# Reshaping a nanobody interface with a BON domain protein

The target was a BON domain-containing protein from Actinomycetota, possibly just one domain of it.

Target sequence: MSDMANTAIDDRASAERVREHADELRAAAHEIGVTDVRLLDNGVVVVHSDDPGYRHVIALVGRARDIVGSYVHVITDDVPAAVGAPPL

Starting nanobody: DVQLVESGGGSVQAGGSLRLSCAASGKTYSIATMGWFRQAPGKEREGVAAGSRFDGGTYYADSVKGRFTVSLDNAENTVYLQMNSLKPEDTALYYCAATRVIGFGVLEPEFYLYWGQGTQVTVSS

Backbone model:
Amino acid sequence: MSDMANTAIDDRASAERVREHADELRAAAHEIGVTDVRLLDNGVVVVHSDDPGYRHVIALVGRARDIVGSYVHVITDDVPAAVGAPPL
Amino acid sequence: DVQLVESGGGSVQAGGSLRLSCAASGKTYSIATMGWFRQAPGKEREGVAAGSRFDGGTYYADSVKGRFTVSLDNAENTVYLQMNSLKPEDTALYYCAATRVIGFGVLEPEFYLYWGQGTQVTVSS
Repeated sequence: MSDMANTAIDDRASAERVREHADELRAAAHEIGVTDVRLLDNGVVVVHSDDPGYRHVIALVGRARDIVGSYVHVITDDVPAAVGAPPL
Repeated sequence: DVQLVESGGGSVQAGGSLRLSCAASGKTYSIATMGWFRQAPGKEREGVAAGSRFDGGTYYADSVKGRFTVSLDNAENTVYLQMNSLKPEDTALYYCAATRVIGFGVLEPEFYLYWGQGTQVTVSS
């Protein structure tokens, strides 16, 4: 289970807050070029990215913060934490 | 893929210092964050410190704040951990790890894709 205390930044968006903006988040993801947008119960957004680097992740974090009003943690689907995330 | 090689471990007396290094090679353009983790016998692997390549942010476990400093050399794809004022409870196998993940949770091992083999740090009384 993720340890929220290990993040030095104050708060990040809850899963409920993220869901409230799901349409806008999916649209932003489409514009950036990431796919298969999913959401974990702890508010972490999971995406599939064919970009070999991390520019898509950075872009979506920025857009999601603007959309939701607080930080949204975005991960790619190749890390263990992403397993089992249902669709957003 | 990415290969990570740690170095700099060893034995020191309590109060001493060590500096760990971890060099990344391979597809290093995929690395947004490099972190240090540790595992003592009989304990779970825990996050120690991490550094972000995209904004220079650093993150520390409460148990090491003020004593340990993480730094990155992006040109050499290398992360360092300066460990000062070492205590016997810092004794552990220290792992370097790397990920595309940025921001929150960067001290959680489940967000890391690539791992080194580890370097032993032993702090005696």

All structures and binding effects described here came from computational prediction, not from experiments. Residues are numbered sequentially along each chain, without an antibody numbering scheme.

The starting binder made most of its contacts through CDR3. Its Arg100 formed a salt bridge with target Asp78, while Val101, Ile102, Phe104, Glu110, Phe111 and Leu113 covered a surface including target Ile58, Tyr71, His73, Ile75 and Ala81. In CDR1, Tyr29 rested on target Pro52 and Ala32 on target Tyr54. In CDR2, Phe54 met target Tyr54 and Ile58.

Each mutant carried substitutions in the binder and was compared with the parent sequence, meaning the best design up to that point.

## 1. Ile102Val

The Ile102Val mutant was predicted to associate about as readily as the parent sequence and was not kept. Valine, one carbon shorter, lost the packing against target Ile58 but preserved the backbone hydrogen bond to target Tyr71, suggesting that the packing was dispensable.

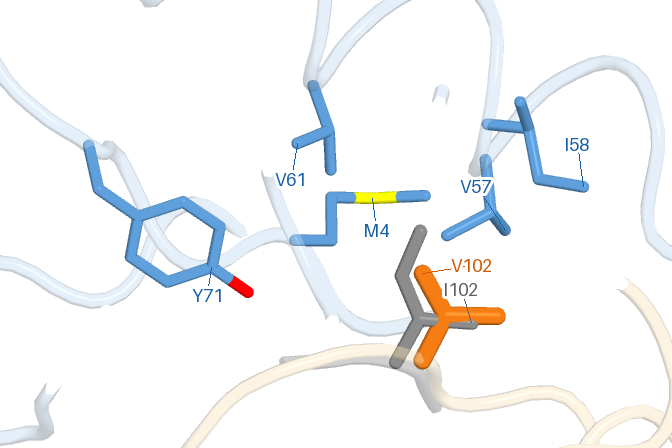
Ile102Val near target Ile58, Val61 and Tyr71, with the old side chain gray, the new one orange and target residues blue. Here and below, any dashes link polar atoms that lie close in one sampled model; the discussion ignores those that don't recur across predictions.

## 2. Tyr29Asn and Arg100Thr

Together, Tyr29Asn and Arg100Thr fell far short of the parent sequence in the prediction. Tyrosine had covered target Pro52, and arginine had hydrogen-bonded to the backbone of target Asp51 and Gly53 besides pairing with Asp78. The mutant could not be placed reliably, and either substitution could have been responsible.

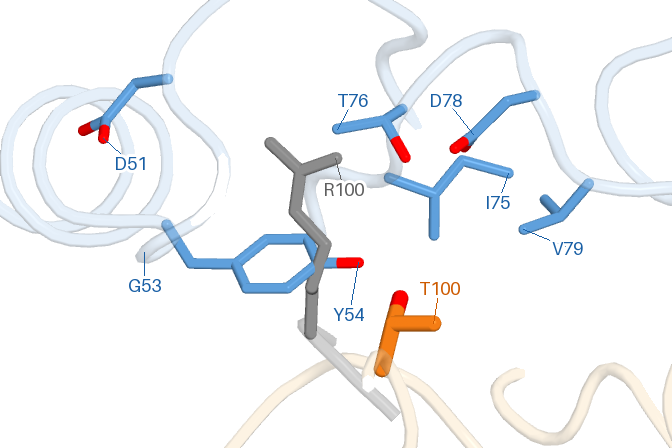
Arg100Thr near target Asp51, Gly53, Thr76 and Asp78.

## 3. Arg100His and Glu108Thr

Following Arg100His and Glu108Thr, the modelled complex was much less stable, and its geometry was uncertain. Binder Glu108 had made no consistent target contact, so suspicion fell on histidine, which lacks arginine's reach and dependable charge. Neither substitution was tested alone.

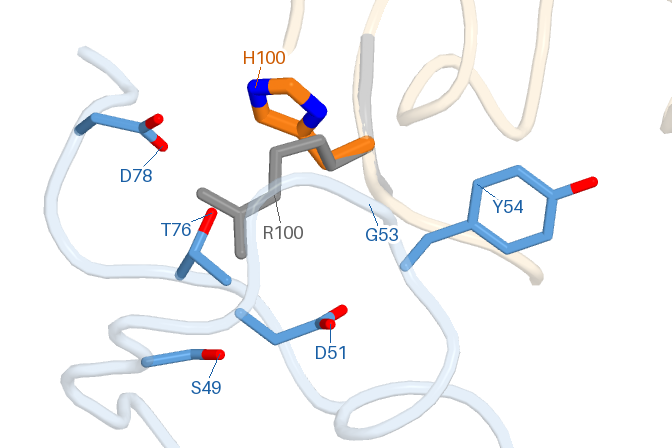
Arg100His, overlaid on the parent's pose, near target Asp51, Gly53 and Asp78.

## 4. Tyr112Lys

The Tyr112Lys mutant was expected to bind far less strongly, and no convincing arrangement emerged. Tyrosine had only grazed target Pro80, so contacts did not explain the loss. It may have supported the shape of CDR3.

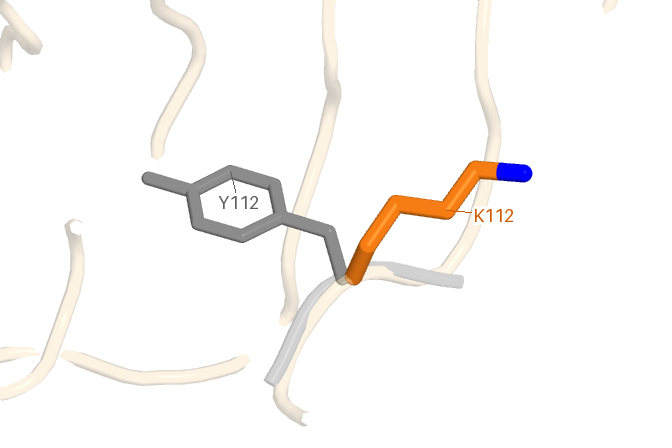
Tyr112Lys, overlaid on the parent's pose, with no target residue near enough to draw.

## 5. Phe104Leu and Phe111Ser

With Phe104Leu and Phe111Ser, the binder was predicted to associate far less readily and had no dependable placement. Binder Phe104 had lain against target Ile9, Arg12 and Tyr71, and binder Phe111 against target His73, Ile75 and Ala81. Removing both rings plausibly sacrificed too much nonpolar packing.

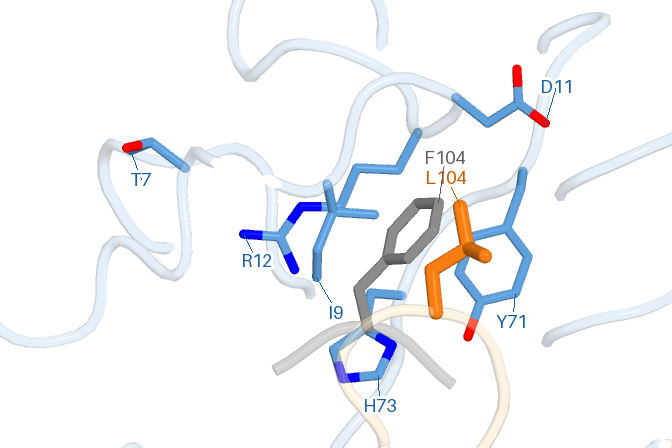
Phe104Leu near target Ile9, Arg12, Tyr71 and His73.

## 6. Ile102Val and Phe104Arg

The combination of Ile102Val and Phe104Arg roughly matched the parent sequence in predicted binding and was not kept. Valine touched target Ile58, while arginine traded phenylalanine's contacts for a hydrogen bond to the backbone of target Ala8. Binder position 104 apparently did not require an aromatic ring.

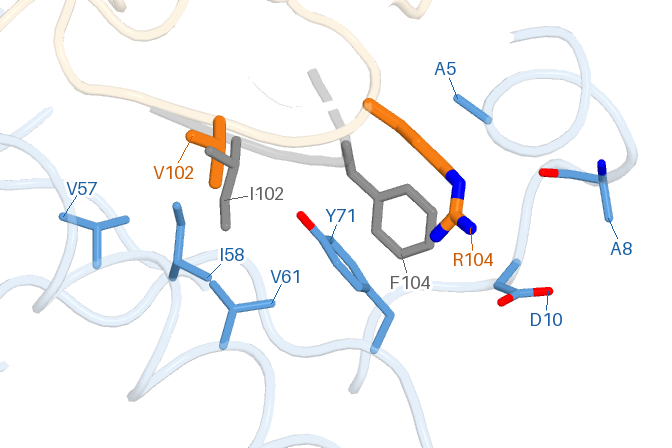
Phe104Arg and Ile102Val near target Ala8, Ile58 and Tyr71.

## 7. Phe104Pro

After Phe104Pro, the computed complex was more stable, and this mutant became the parent sequence. Proline nestled against target Ala8, Ile9 and Tyr71, giving up Arg12 but retaining the backbone hydrogen bond to target His73. Because proline restricts backbone rotation, it may have held the loop in a suitable shape.

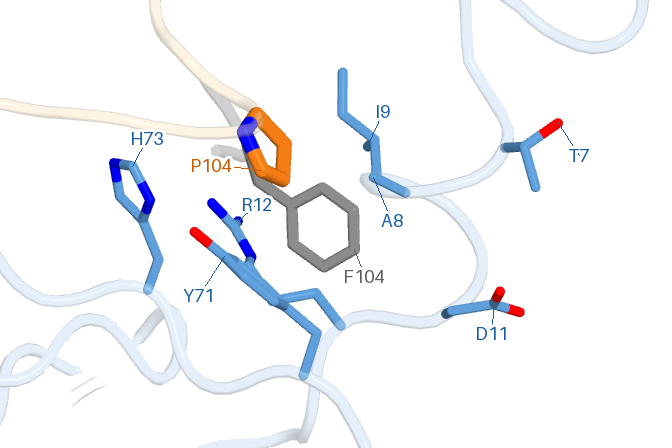
Phe104Pro near target Ala8, Ile9, Tyr71 and His73.

## 8. Tyr29His and Tyr112Arg

The mutant carrying Tyr29His and Tyr112Arg was predicted to bind much more weakly, with no trustworthy pose. Histidine might have disturbed packing on target Pro52, but the result also echoed Tyr112Lys, hinting that binder position 112 tolerated positive charge poorly.

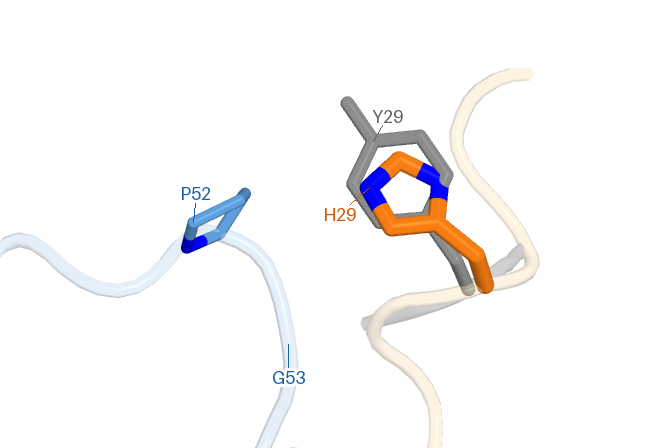
Tyr29His, overlaid on the parent's pose, near target Pro52 and Gly53.

## 9. Val101Leu

The Val101Leu mutant was expected to associate less readily than the parent sequence. Leucine kept valine's contact with target Ile75 and also reached Val79. The added contact did not explain the decline, though extra bulk may have fitted poorly against the target strand.

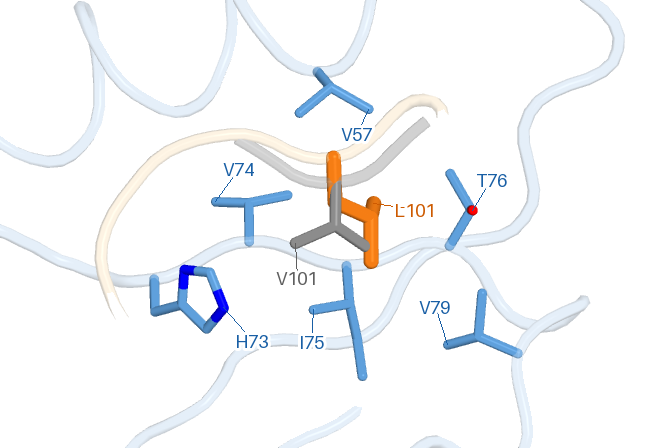
Val101Leu near target His73, Ile75 and Val79.

## 10. Tyr29Phe

Tyr29Phe came out about level with the parent sequence in the prediction, leaving the parent unchanged. Both rings rested on target Pro52, a common pairing of aromatic face and proline, so the hydroxyl seemed to contribute little.

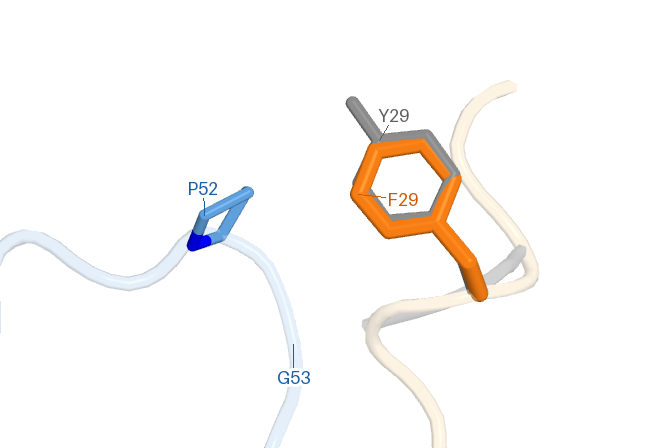
Tyr29Phe beside target Pro52 and Gly53.

## 11. Tyr29Phe and Glu110Ser

Following Tyr29Phe and Glu110Ser, the modelled complex was more stable, and both were carried forward. Phenylalanine stayed on target Pro52. Serine preserved glutamate's packing and backbone hydrogen bond with target Ala81 and added Pro80, while binder Val101 gained target His73. Since Tyr29Phe alone had been neutral, serine was the likely contributor, perhaps because its small size allowed a closer approach.

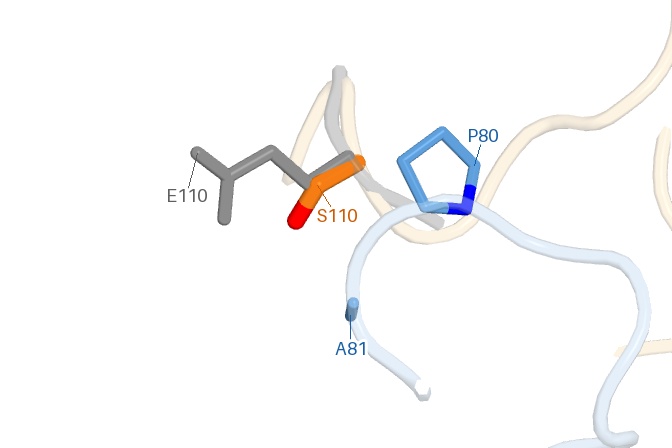
Glu110Ser beside target Pro80 and Ala81.

## 12. Ala32Ile and Ser110Leu

With Ala32Ile and Ser110Leu, predicted binding was far weaker and the binder's position was unresolved. Alanine had sat against target Tyr54, and serine against target Pro80 and Ala81. Bulky, branched replacements could have crowded either site.

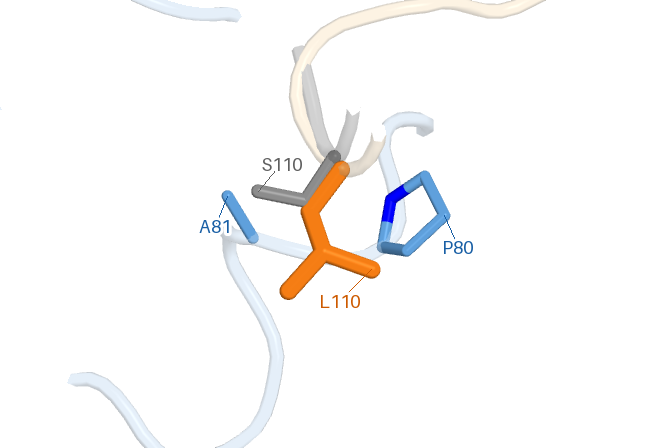
Ser110Leu beside target Pro80 and Ala81.

## 13. Leu113Lys

The Leu113Lys mutant was predicted to associate more readily and became the parent sequence. Leucine had merely leaned on target Asp78, whereas lysine also formed a salt bridge with it. Target His73 gained contact with binder Pro104 but lost packing with binder Val101 and Phe111 and a hydrogen bond to the backbone of binder Ile102. The charge pairing plausibly outweighed these losses.

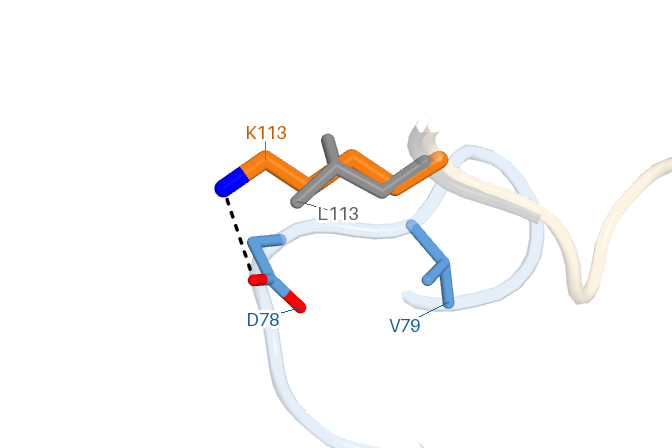
Leu113Lys beside target Asp78 and Val79.

## 14. Thr99Ser and Tyr112Met

Thr99Ser with Tyr112Met roughly equalled the parent sequence in computed binding, and neither was kept. Both positions still only brushed the target around Val79, and binder Phe111 replaced Pro104 against target His73. Uncharged methionine apparently could stand in for tyrosine where lysine could not.

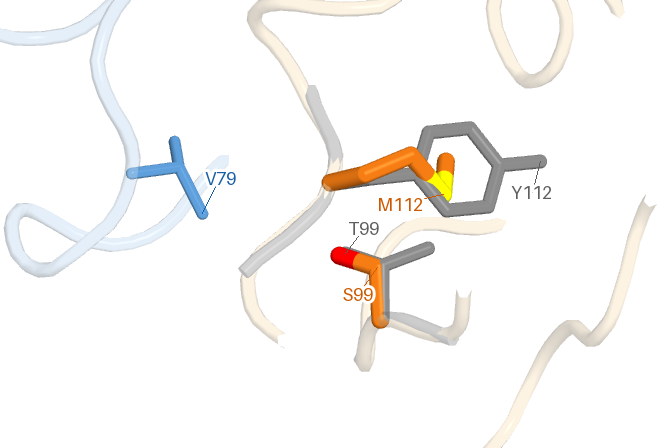
Tyr112Met and Thr99Ser near target Val79.

## 15. Ile31Phe and Val101Phe

After Ile31Phe and Val101Phe, the predicted complex was far less stable. Binder position 31 still just skimmed target Tyr54. Binder Phe101 extended beyond target Ile75 to Val57, Thr76 and Val79, while binder Ile102 lost target Val61 and binder Pro104 ceded target His73 to binder Phe111. As with Val101Leu, bulk may have shifted the loop, although Ile31Phe could have contributed.

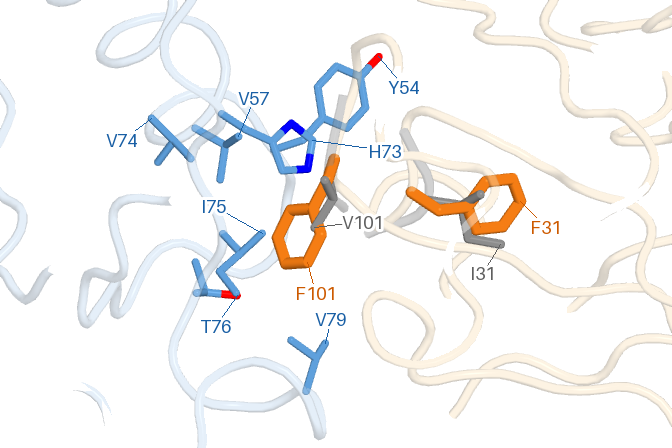
Val101Phe and Ile31Phe near target Tyr54, Val57, Ile75 and Val79.

## 16. Phe54Trp

The Phe54Trp mutant was expected to bind about as strongly as the parent sequence and was set aside. Tryptophan covered target Tyr54 and Ile58 just as phenylalanine had, its larger ring system finding no new partner.

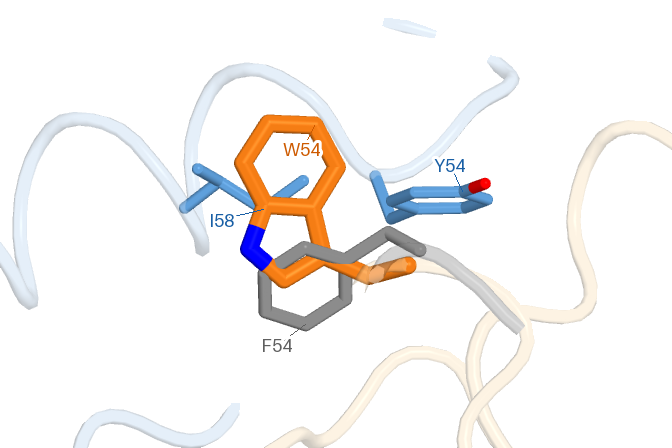
Binder Phe54Trp beside target Tyr54 and Ile58.

## 17. Ile102Val and Gly105Trp

With Ile102Val and Gly105Trp, the binder was predicted to associate more readily, and both entered the parent sequence. Glycine had scarcely reached target His73, but tryptophan lay against target Arg12, Tyr71 and His73, with a backbone hydrogen bond to the last. Such aromatic and cationic neighbours suit an indole ring.

Valine kept the backbone bond to target Tyr71 but released Ile58 and Val61. Binder Phe111 replaced Pro104 on target His73, and binder Ser110 lost target Pro80. Tryptophan probably supplied the gain, since Ile102Val had been neutral in the starting design, but it was never tested alone.

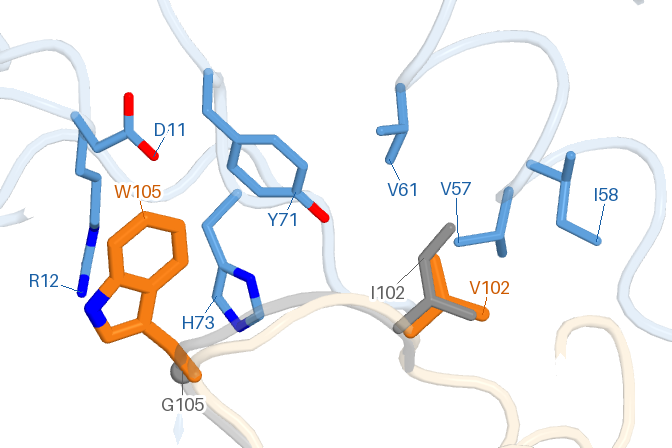
Ile102Val and Gly105Trp near target Arg12, Ile58, Tyr71 and His73.

## 18. Arg100Phe

Arg100Phe greatly underperformed the parent sequence in the prediction and left no credible binding arrangement. Phenylalanine could offer neither the salt bridge to target Asp78 nor side-chain hydrogen bonds to target Asp51 and Gly53. This single substitution isolated the importance of arginine.

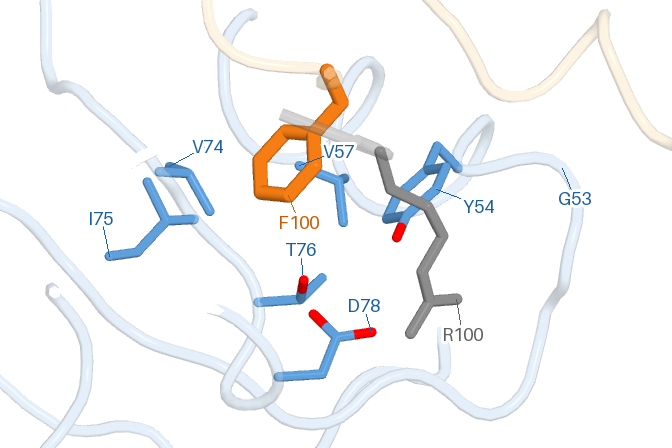
Arg100Phe near target Gly53, Thr76 and Asp78.

## The final design and what the predictions favored

The best design combined Tyr29Phe, Ile102Val, Phe104Pro, Gly105Trp, Glu110Ser and Leu113Lys. Its predicted binding was far better than that of the starting nanobody, and its interface was modelled with confidence.

Final sequence: DVQLVESGGGSVQAGGSLRLSCAASGKTFSIATMGWFRQAPGKEREGVAAGSRFDGGTYYADSVKGRFTVSLDNAENTVYLQMNSLKPEDTALYYCAATRVVGPWVLEPSFYKYWGQGTQVTVSS

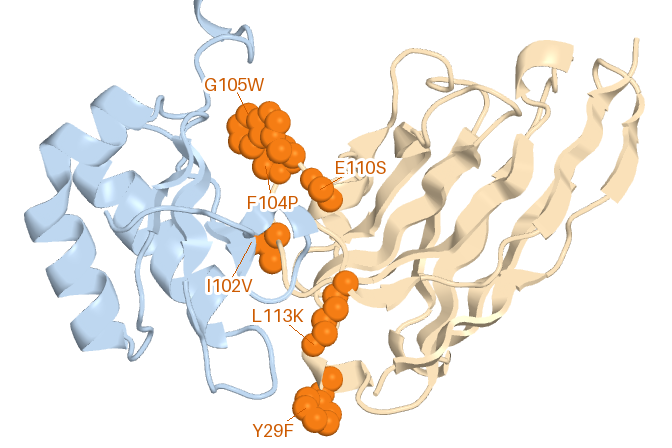
The final complex, with the target pale blue, the binder pale orange and the substituted side chains as orange spheres.

The predictions favored a CDR3 that met target Asp78 with two positive side chains, Arg100 and Lys113. They also favored binder Pro104 against target Tyr71, aromatic Trp105 and Phe111 around target His73, a compact valine at binder position 101 and a small serine at 110. Binder position 102 accepted isoleucine or valine. Outside CDR3, either aromatic residue tried alone served at binder position 29 (tyrosine or phenylalanine) and at 54 (phenylalanine or tryptophan).

The predictions disfavored replacing binder Arg100, enlarging Val101 or placing positive charge at 112. On the weaker evidence of paired substitutions, they also argued against removing the ring at binder position 111 or adding branched bulk at 32 or 110.